The target was dihydrofolate reductase from Staphylococcus haemolyticus.

Target sequence: MWSFLKISLIVAMDKKRVIGKDNDIPWRISSDWEYVKNTTKGHAIILGRKNLQSIGRALPDRRNIILTRDKNFNFKDCEIAHSIEAAFKLCENEEEVFIFGGEQIYVMFLPYVEKMYVTKIHHEFEGDTFFPVVNFDDWKEVSVEKGIKDEKNPYDYYFHIYERIR

Starting binder sequence: MGFLKKMFKKEPESPLDAVRTMTGLRKAVEELAKKVPKSEMDDFKKEVREVKNNIISALKRNFPDSPEYEAVLTLLKKQIKVN

Computed backbone of the complex, before any changes:
Amino acid sequence: MWSFLKISLIVAMDKKRVIGKDNDIPWRISSDWEYVKNTTKGHAIILGRKNLQSIGRALPDRRNIILTRDKNFNFKDCEIAHSIEAAFKLCENEEEVFIFGGEQIYVMFLPYVEKMYVTKIHHEFEGDTFFPVVNFDDWKEVSVEKGIKDEKNPYDYYFHIYERIR
Amino acid sequence: MGFLKKMFKKEPESPLDAVRTMTGLRKAVEELAKKVPKSEMDDFKKEVREVKNNIISALKRNFPDSPEYEAVLTLLKKQIKVN
């Protein structure tokens, strides 16, 4: 019997890699939010304070690990880590952990990530936070699926899955 | 026997390369364990542990002062645990 820890990442971004504006998401795509919740359910997520504040609560049915330099920070139903090492130590019994954002968390953890779940929204939003530039020569697309466009999901968007090859 | 030792003979060139190498070992184990006869499984497990330990030892020997050292070491130790 073998056990492993997979470091995965999940993000939604527009054509210019915008992921946020004014500590919030500049779009509303309910199917993407459901996809995010379903994909990470039962696994640990690692996120920053601003992302937690934007969500407003710990996501149920999974461990919420908050990476922060604030030694006094506490939040109901969250575990706190003050370094990448400490976050990994908290994942001792996890099979998969998802890097959940925001921008600084993506930057810090991307070197360790082996799988990315990327929702690409085919629109240009105004934004002030961005997903870091990625050299896609180092990644292989293993899946792509078009999202349903309707009144609650008024954009063209695609669910991509990438695995690191380099 | 010795297949994995040959495949992973080259030492990592950086702490992050050690992470990449360990991921490669994991993927090889996931693929090869399906094909290993029951009579050879203990030897296979032993070889996997030896290769994992060699990767960790190379990190400790070659990159002990890197800023990533503690995070990488922690992550590598969690990889490919055998029950």
């Amino acid at each position: 019997m073998w056990s492993f820890l997979k470091i995965s990442l999940i993000v939604a971004m527009d054509k210019k890699r915008v992921i946020g504006k004014d500590n919030d998401i500049p779009w509303r795509i309910s199917s993407d939010w459901e996809y995010v919740k379903n994909t990470t359910k039962g696994h640990a997520i690692i996120l920053g304070r601003k992302n937690l504040q934007s969500i407003g609560r710990a996501l149920p049915d999974r461990r919420n690990i908050i990476l922060t330099r604030d030694k006094n920070f506490n939040f109901k139903d969250c575990e706190i880590a003050h370094s990448i090492e400490a976050a990994f130590k908290l994942c001792e019994n996890e099979e998969e952990v998802f890097i959940f954002g925001g921008e600084q968390i993506y930057v810090m953890f991307l070197p360790y990530v082996e799988k990315m779940y990327v929702t690409k929204i085919h629109h240009e939003f105004e934004g002030d936070t961005f997903f870091p530039v990625v050299n896609f020569d180092d990644w292989k697309e293993v899946s792509v699926e078009k999202g349903i466009k309707d009144e609650k999901n008024p954009y063209d968007y695609y669910f991509h899955i990438y695995e690191r090859i380099r | 026997m010795g297949f994995l030792k040959k495949m992973f003979k080259k030492e990592p060139e950086s702490p992050l390369d050690a992470v990449r190498t360990m991921t490669g070992l994991r993927k090889a184990v996931e693929e090869l364990a399906k094909k290993v006869p029951k009579s050879e499984m203990d030897d296979f497990k032993k070889e996997v542990r030896e290769v994992k330990n060699n990767i960790i030892s190379a990190l400790k020997r070659n990159f002990p002062d890197s800023p990533e050292y503690e995070a990488v070491l922690t992550l590598l130790k969690k990889q490919i645990k055998v029950n």

All structures and binding effects were computed rather than measured, and may be mistaken.

## Variant 1

V29->A and K78->I together were predicted to strengthen binding. In binder helix 4, K78 had rested against target E92, whereas isoleucine also reached target L5 and F88, plausibly suiting these nonpolar neighbours better. In helix 2, alanine at 29 largely gave up contact with target W2, which binder A33 now touched. Neither substitution was tested alone, and both were carried forward.

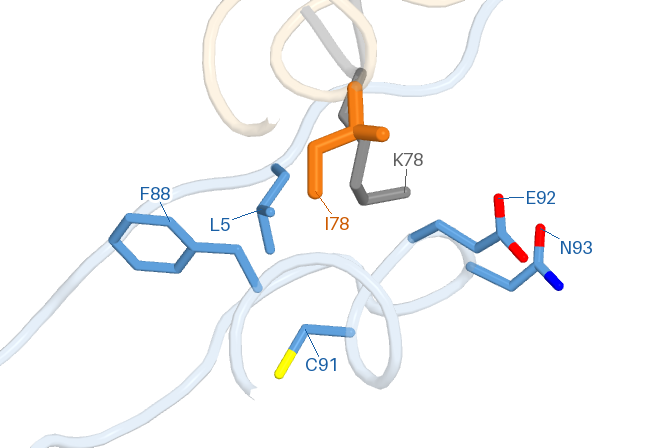
K78->I, with the old side chain in gray, the new one in orange, and target L5, F88, C91, E92 and N93 in blue. Only one of the repeated predictions is pictured each time, with dashes for its possible hydrogen bonds; some don't hold up in repeat predictions, and the text doesn't count them.

## Variant 2

With A71->W and I78->N, the modelled interface deteriorated sharply, and both helix 4 substitutions were discarded. Binder A71 had touched target I84; tryptophan added E85, F88 and a hydrogen bond to Y112. Asparagine at 78 traded packing against target F88 for hydrogen bonds to the backbones of L5 and F88. The added contacts brought no net benefit, perhaps because the bulky indole crowded the helix or because nonpolar packing at 78 was reduced.

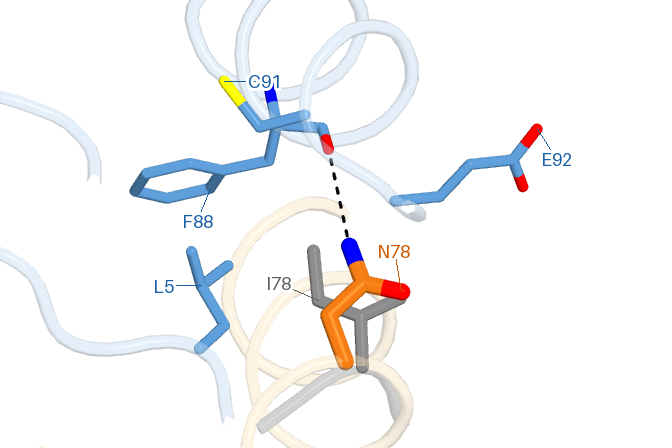
I78->N beside target L5, F88, C91 and E92.

## Variant 3

A29->F, T74->R and I78->N left predicted binding about the same and were not retained. Binder F29 packed against target W2, while binder R74 formed a salt bridge with target E85 but lay near the similarly charged K89. Asparagine at 78 lost packing with target L5 and F88, hydrogen bonding to the latter's backbone instead. Its tolerance here suggested that tryptophan had been the main liability in variant 2, although compensation was possible.

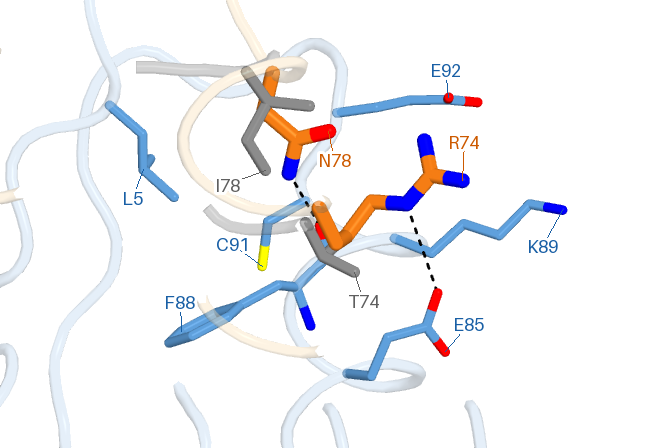
I78->N and T74->R with target L5, E85, F88, K89 and E92.

## Variant 4

The modelled interface was no better or worse after I78->V and Q79->L, so neither was kept. The shorter valine still touched target L5 and E92 but no longer F88. At neighbouring binder position 79, leucine preserved the hydrogen bond to target L5, as might be expected for an interaction between backbone atoms.

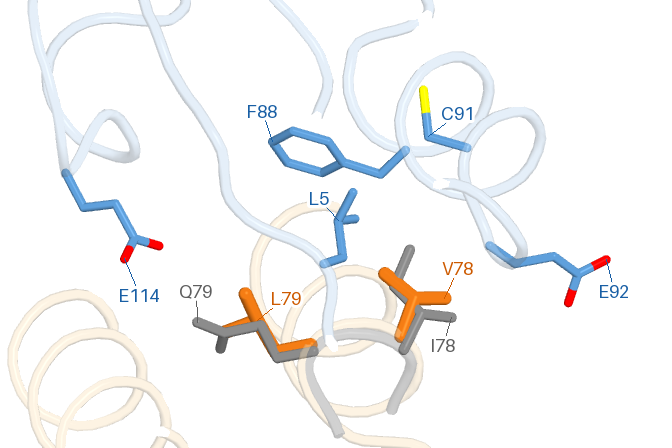
I78->V and Q79->L near target L5, F88, E92 and E114.

## Variant 5

D43->E, V82->I and N83->R had little predicted effect and were set aside. Position 43, in binder helix 3, made no persistent target contact with either acid. In the binder's terminal strand, isoleucine at 82 lay against target W2 as valine had. Arginine at 83 lost packing with target M1 but kept the backbone hydrogen bond, suggesting that the side chain there mattered little.

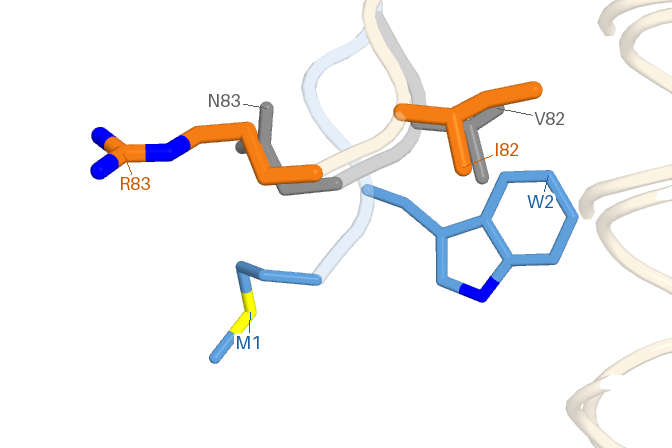
V82->I and N83->R alongside target M1 and W2.

## Variant 6

With E68->D, Q79->M and I80->V, the modelled interface improved, and this became the best design so far. Binder loop residue 68 still only grazed target Y112, residue 79 kept its backbone bond to target L5, and strand residue 80 stayed against target F4. Elsewhere, binder A71 replaced T74 in packing against target E85, and binder T23 lost contact with target E114. These small shifts did not explain the gain.

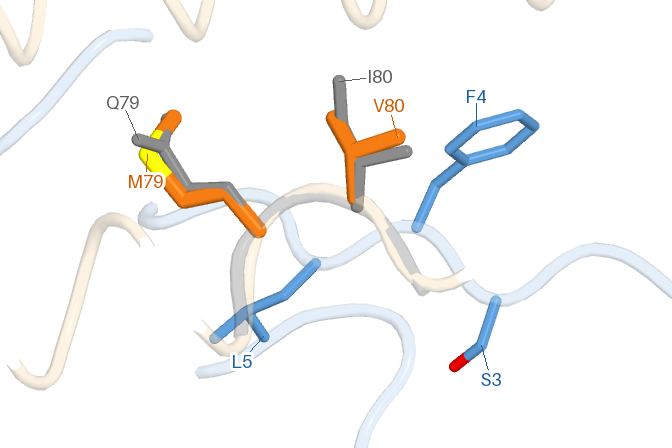
Q79->M and I80->V with target S3, F4 and L5.

## Variant 7

Predicted binding was essentially unchanged by M41->L and V80->M, and neither was adopted. In binder helix 3, M41 had only brushed target W2, whereas leucine packed against target M1. Methionine at 80 made only marginal contact with target S3 and F4, losing valine's packing on the aromatic ring. The gains and losses may have offset one another.

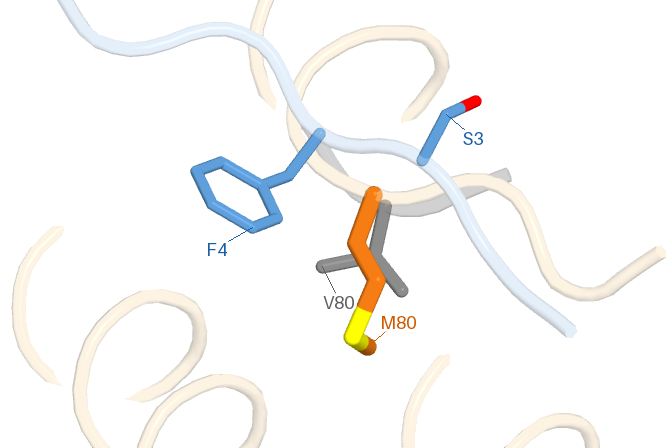
V80->M next to target S3 and F4.

## Variant 8

E30->L and E70->K gave a modelled interface on a par with the best design so far and were dropped. Leucine in binder helix 2 contacted target F4, as glutamate had. In helix 4, lysine likewise remained against target E85. Reversing the charge beside this acid might have seemed favorable, but no salt bridge appeared.

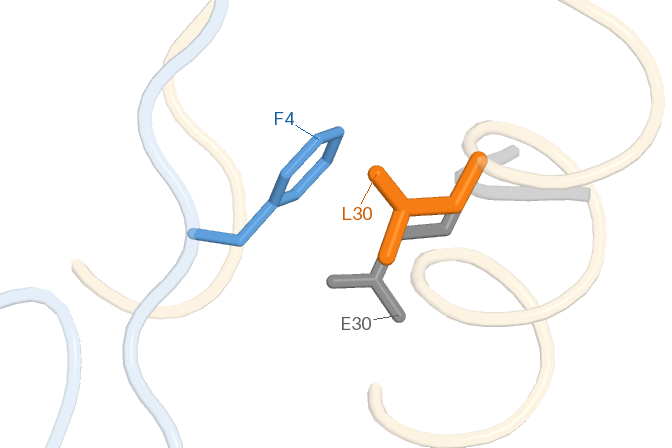
E30->L beside target F4.

## Variant 9

Pairing E30->L with A71->N also made little difference to predicted binding, and the pair was not kept. Binder L30 again touched target F4. Asparagine at 71 retained contact with target I84 and formed hydrogen bonds to Y112 and the E85 backbone. A modest polar residue thus seemed acceptable here, consistent with size having been the difficulty with tryptophan.

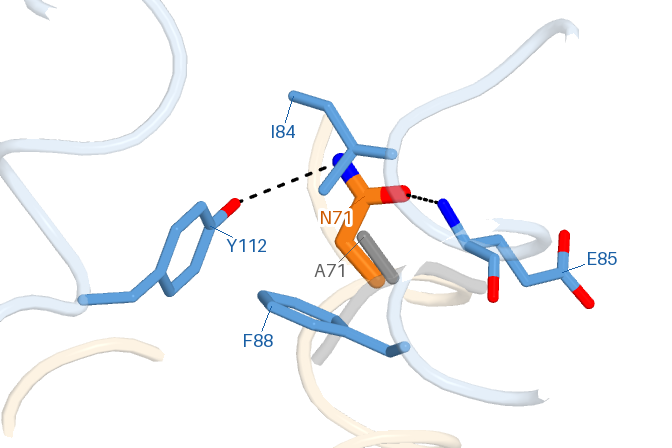
A71->N among target I84, E85, F88 and Y112.

## Variant 10

L75->E and I78->A were predicted to weaken binding greatly and were rejected. In binder helix 4, L75 had nestled among target I7, F88 and Y112; glutamate lost I7 and placed a charge against the two aromatic rings. Alanine at 78 lost target F88, and the backbone bond to target L5 moved from binder residue 79 to 78. Partly burying a carboxylate was a likely cost, though it could not be separated from the shortening at 78.

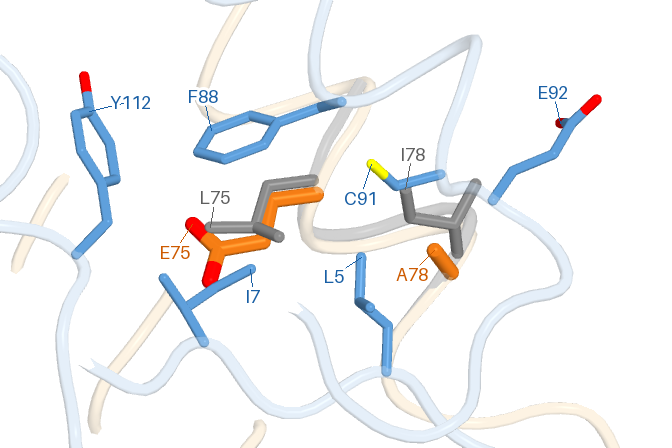
I78->A and L75->E with target L5, I7, F88, E92 and Y112.

## Variant 11

The modelled interface deteriorated severely with L16->S, V72->W and M79->F, none of which was retained. In binder helix 2, L16 had covered target P111 and Y112, whereas the small, polar serine made no lasting contact. Position 72 in helix 4, previously just skimming target Y112, now engaged both residues. Binder R20 lost its hydrogen bond to the target P111 backbone, and F79 packed against target L5 without the former backbone bond. Disruption around target P111 was a plausible cause, but no single substitution could be blamed.

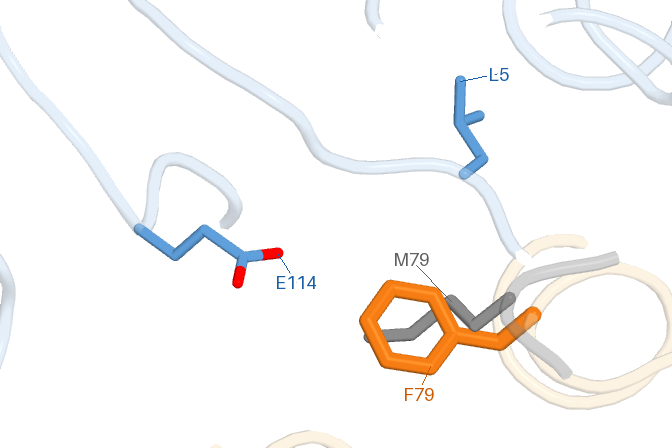
M79->F near target L5 and E114.

## Variant 12

K45->M and I78->V were predicted to be roughly neutral and were not carried forward. Methionine in binder helix 3 kept lysine's contact with target W2 and added target M1. Valine at 78 touched only target E92, losing L5 and F88. As in variant 4, a modest trimming was tolerated, here perhaps helped by a new salt bridge between binder K81 and target E92.

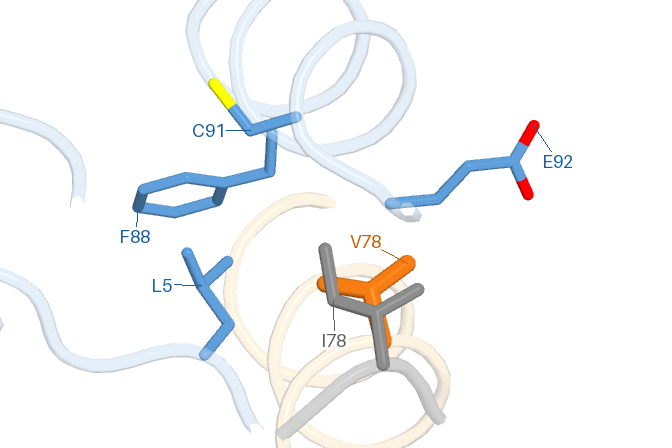
I78->V with target L5, F88, C91 and E92.

## Variant 13

A33->L and D65->K were predicted to strengthen binding slightly, and both entered the best design so far. In binder helix 2, A33 had touched only target W2, while the longer leucine spanned W2 and F4. Binder M41 also gained contact with target W2. Loop position 65 had no stable target contact before or after, so better coverage of the two aromatic rings was the likelier explanation, although leucine was not tested alone.

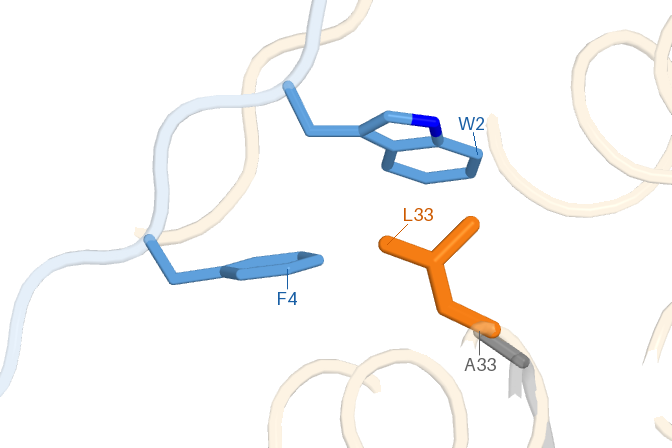
A33->L beside target W2 and F4.

## Variant 14

Predicted binding held steady with S66->A and M79->Q, and neither was adopted. Binder loop residue 66 did not consistently touch the target in either form. Restoring glutamine at 79 preserved the backbone bond to target L5, suggesting that methionine had not been essential to the gain in variant 6.

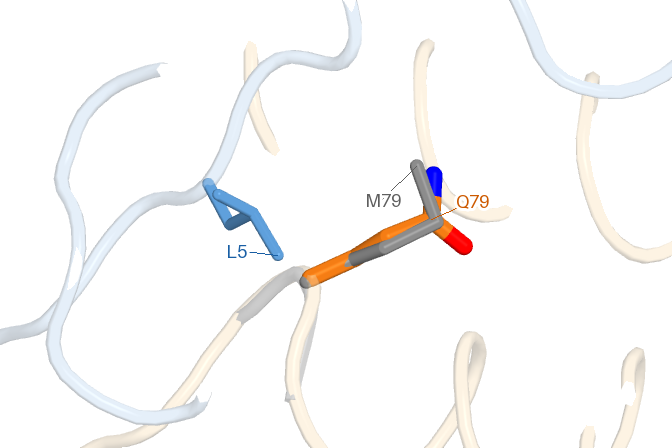
M79->Q next to target L5.

## Variant 15

With M41->V and E70->R, the modelled interface neither improved nor deteriorated appreciably, and both were dropped. The shorter valine in binder helix 3 lost contact with target W2. Arginine at 70 stayed against target E85 without forming a salt bridge, echoing lysine in variant 8.

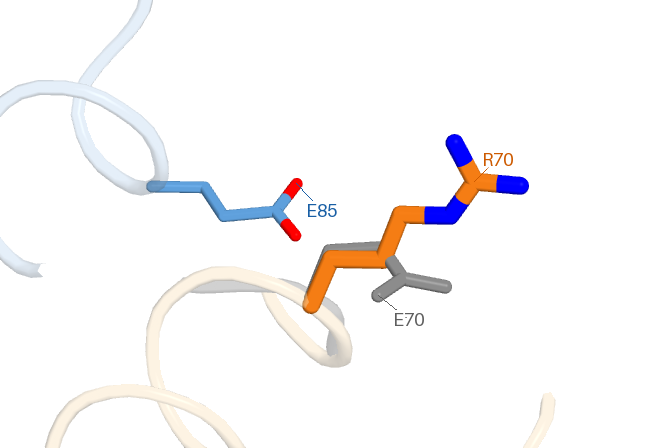
E70->R beside target E85.

## Variant 16

S66->A and V80->I produced no clear change in predicted binding and were not kept. Binder residue 66 again lacked a persistent target contact. Isoleucine at 80 packed against target F4 as valine had, suggesting that either beta-branched residue suited this strand position.

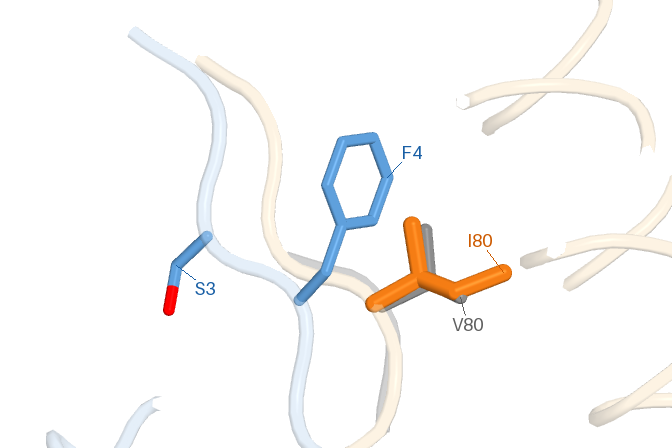
V80->I with target S3 and F4.

## The resulting design

The best design overall was variant 13, which carried V29->A, A33->L, D65->K, E68->D, K78->I, Q79->M and I80->V. Its interface was modelled with confidence and was predicted to be far better than that of the starting binder.

Final binder sequence: MGFLKKMFKKEPESPLDAVRTMTGLRKAAEELLKKVPKSEMDDFKKEVREVKNNIISALKRNFPKSPDYEAVLTLLKIMVKVN

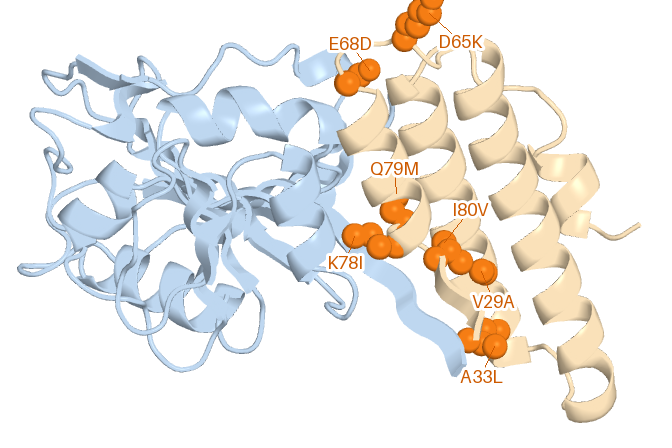
The whole final complex, with the target in pale blue, the binder in pale orange, and side chains that differ from the start as orange spheres.

## What the predictions favored

The predictions favored nonpolar coverage of neighbouring target patches. Binder L75 and I78 covered target L5, I7, F88 and Y112, with position 78 also tolerating valine and, in one combination, asparagine. Binder L16 covered target P111 and Y112. Target W2 and F4 were surrounded by binder residues including A29, L33, F44, V48, V80 and V82, with valine or isoleucine serving at 80 and 82.

Polar contacts framed this packing. Binder residues 79, 81 and 83 formed backbone hydrogen bonds with target L5, S3 and M1, and side chains could vary at 79 and 83. Binder R20 bonded to the target P111 backbone and binder R26 formed a salt bridge with target E114, though neither arginine was substituted.

A positive charge at binder position 70 or 74, near target E85, brought no evident benefit. The strongly disfavored combinations each replaced L16 or L75 with a polar or charged residue, or placed tryptophan at 71 or 72. Although none of those substitutions was isolated, the predictions favored keeping both leucines, keeping 71 and 72 compact, and preserving the backbone pairing.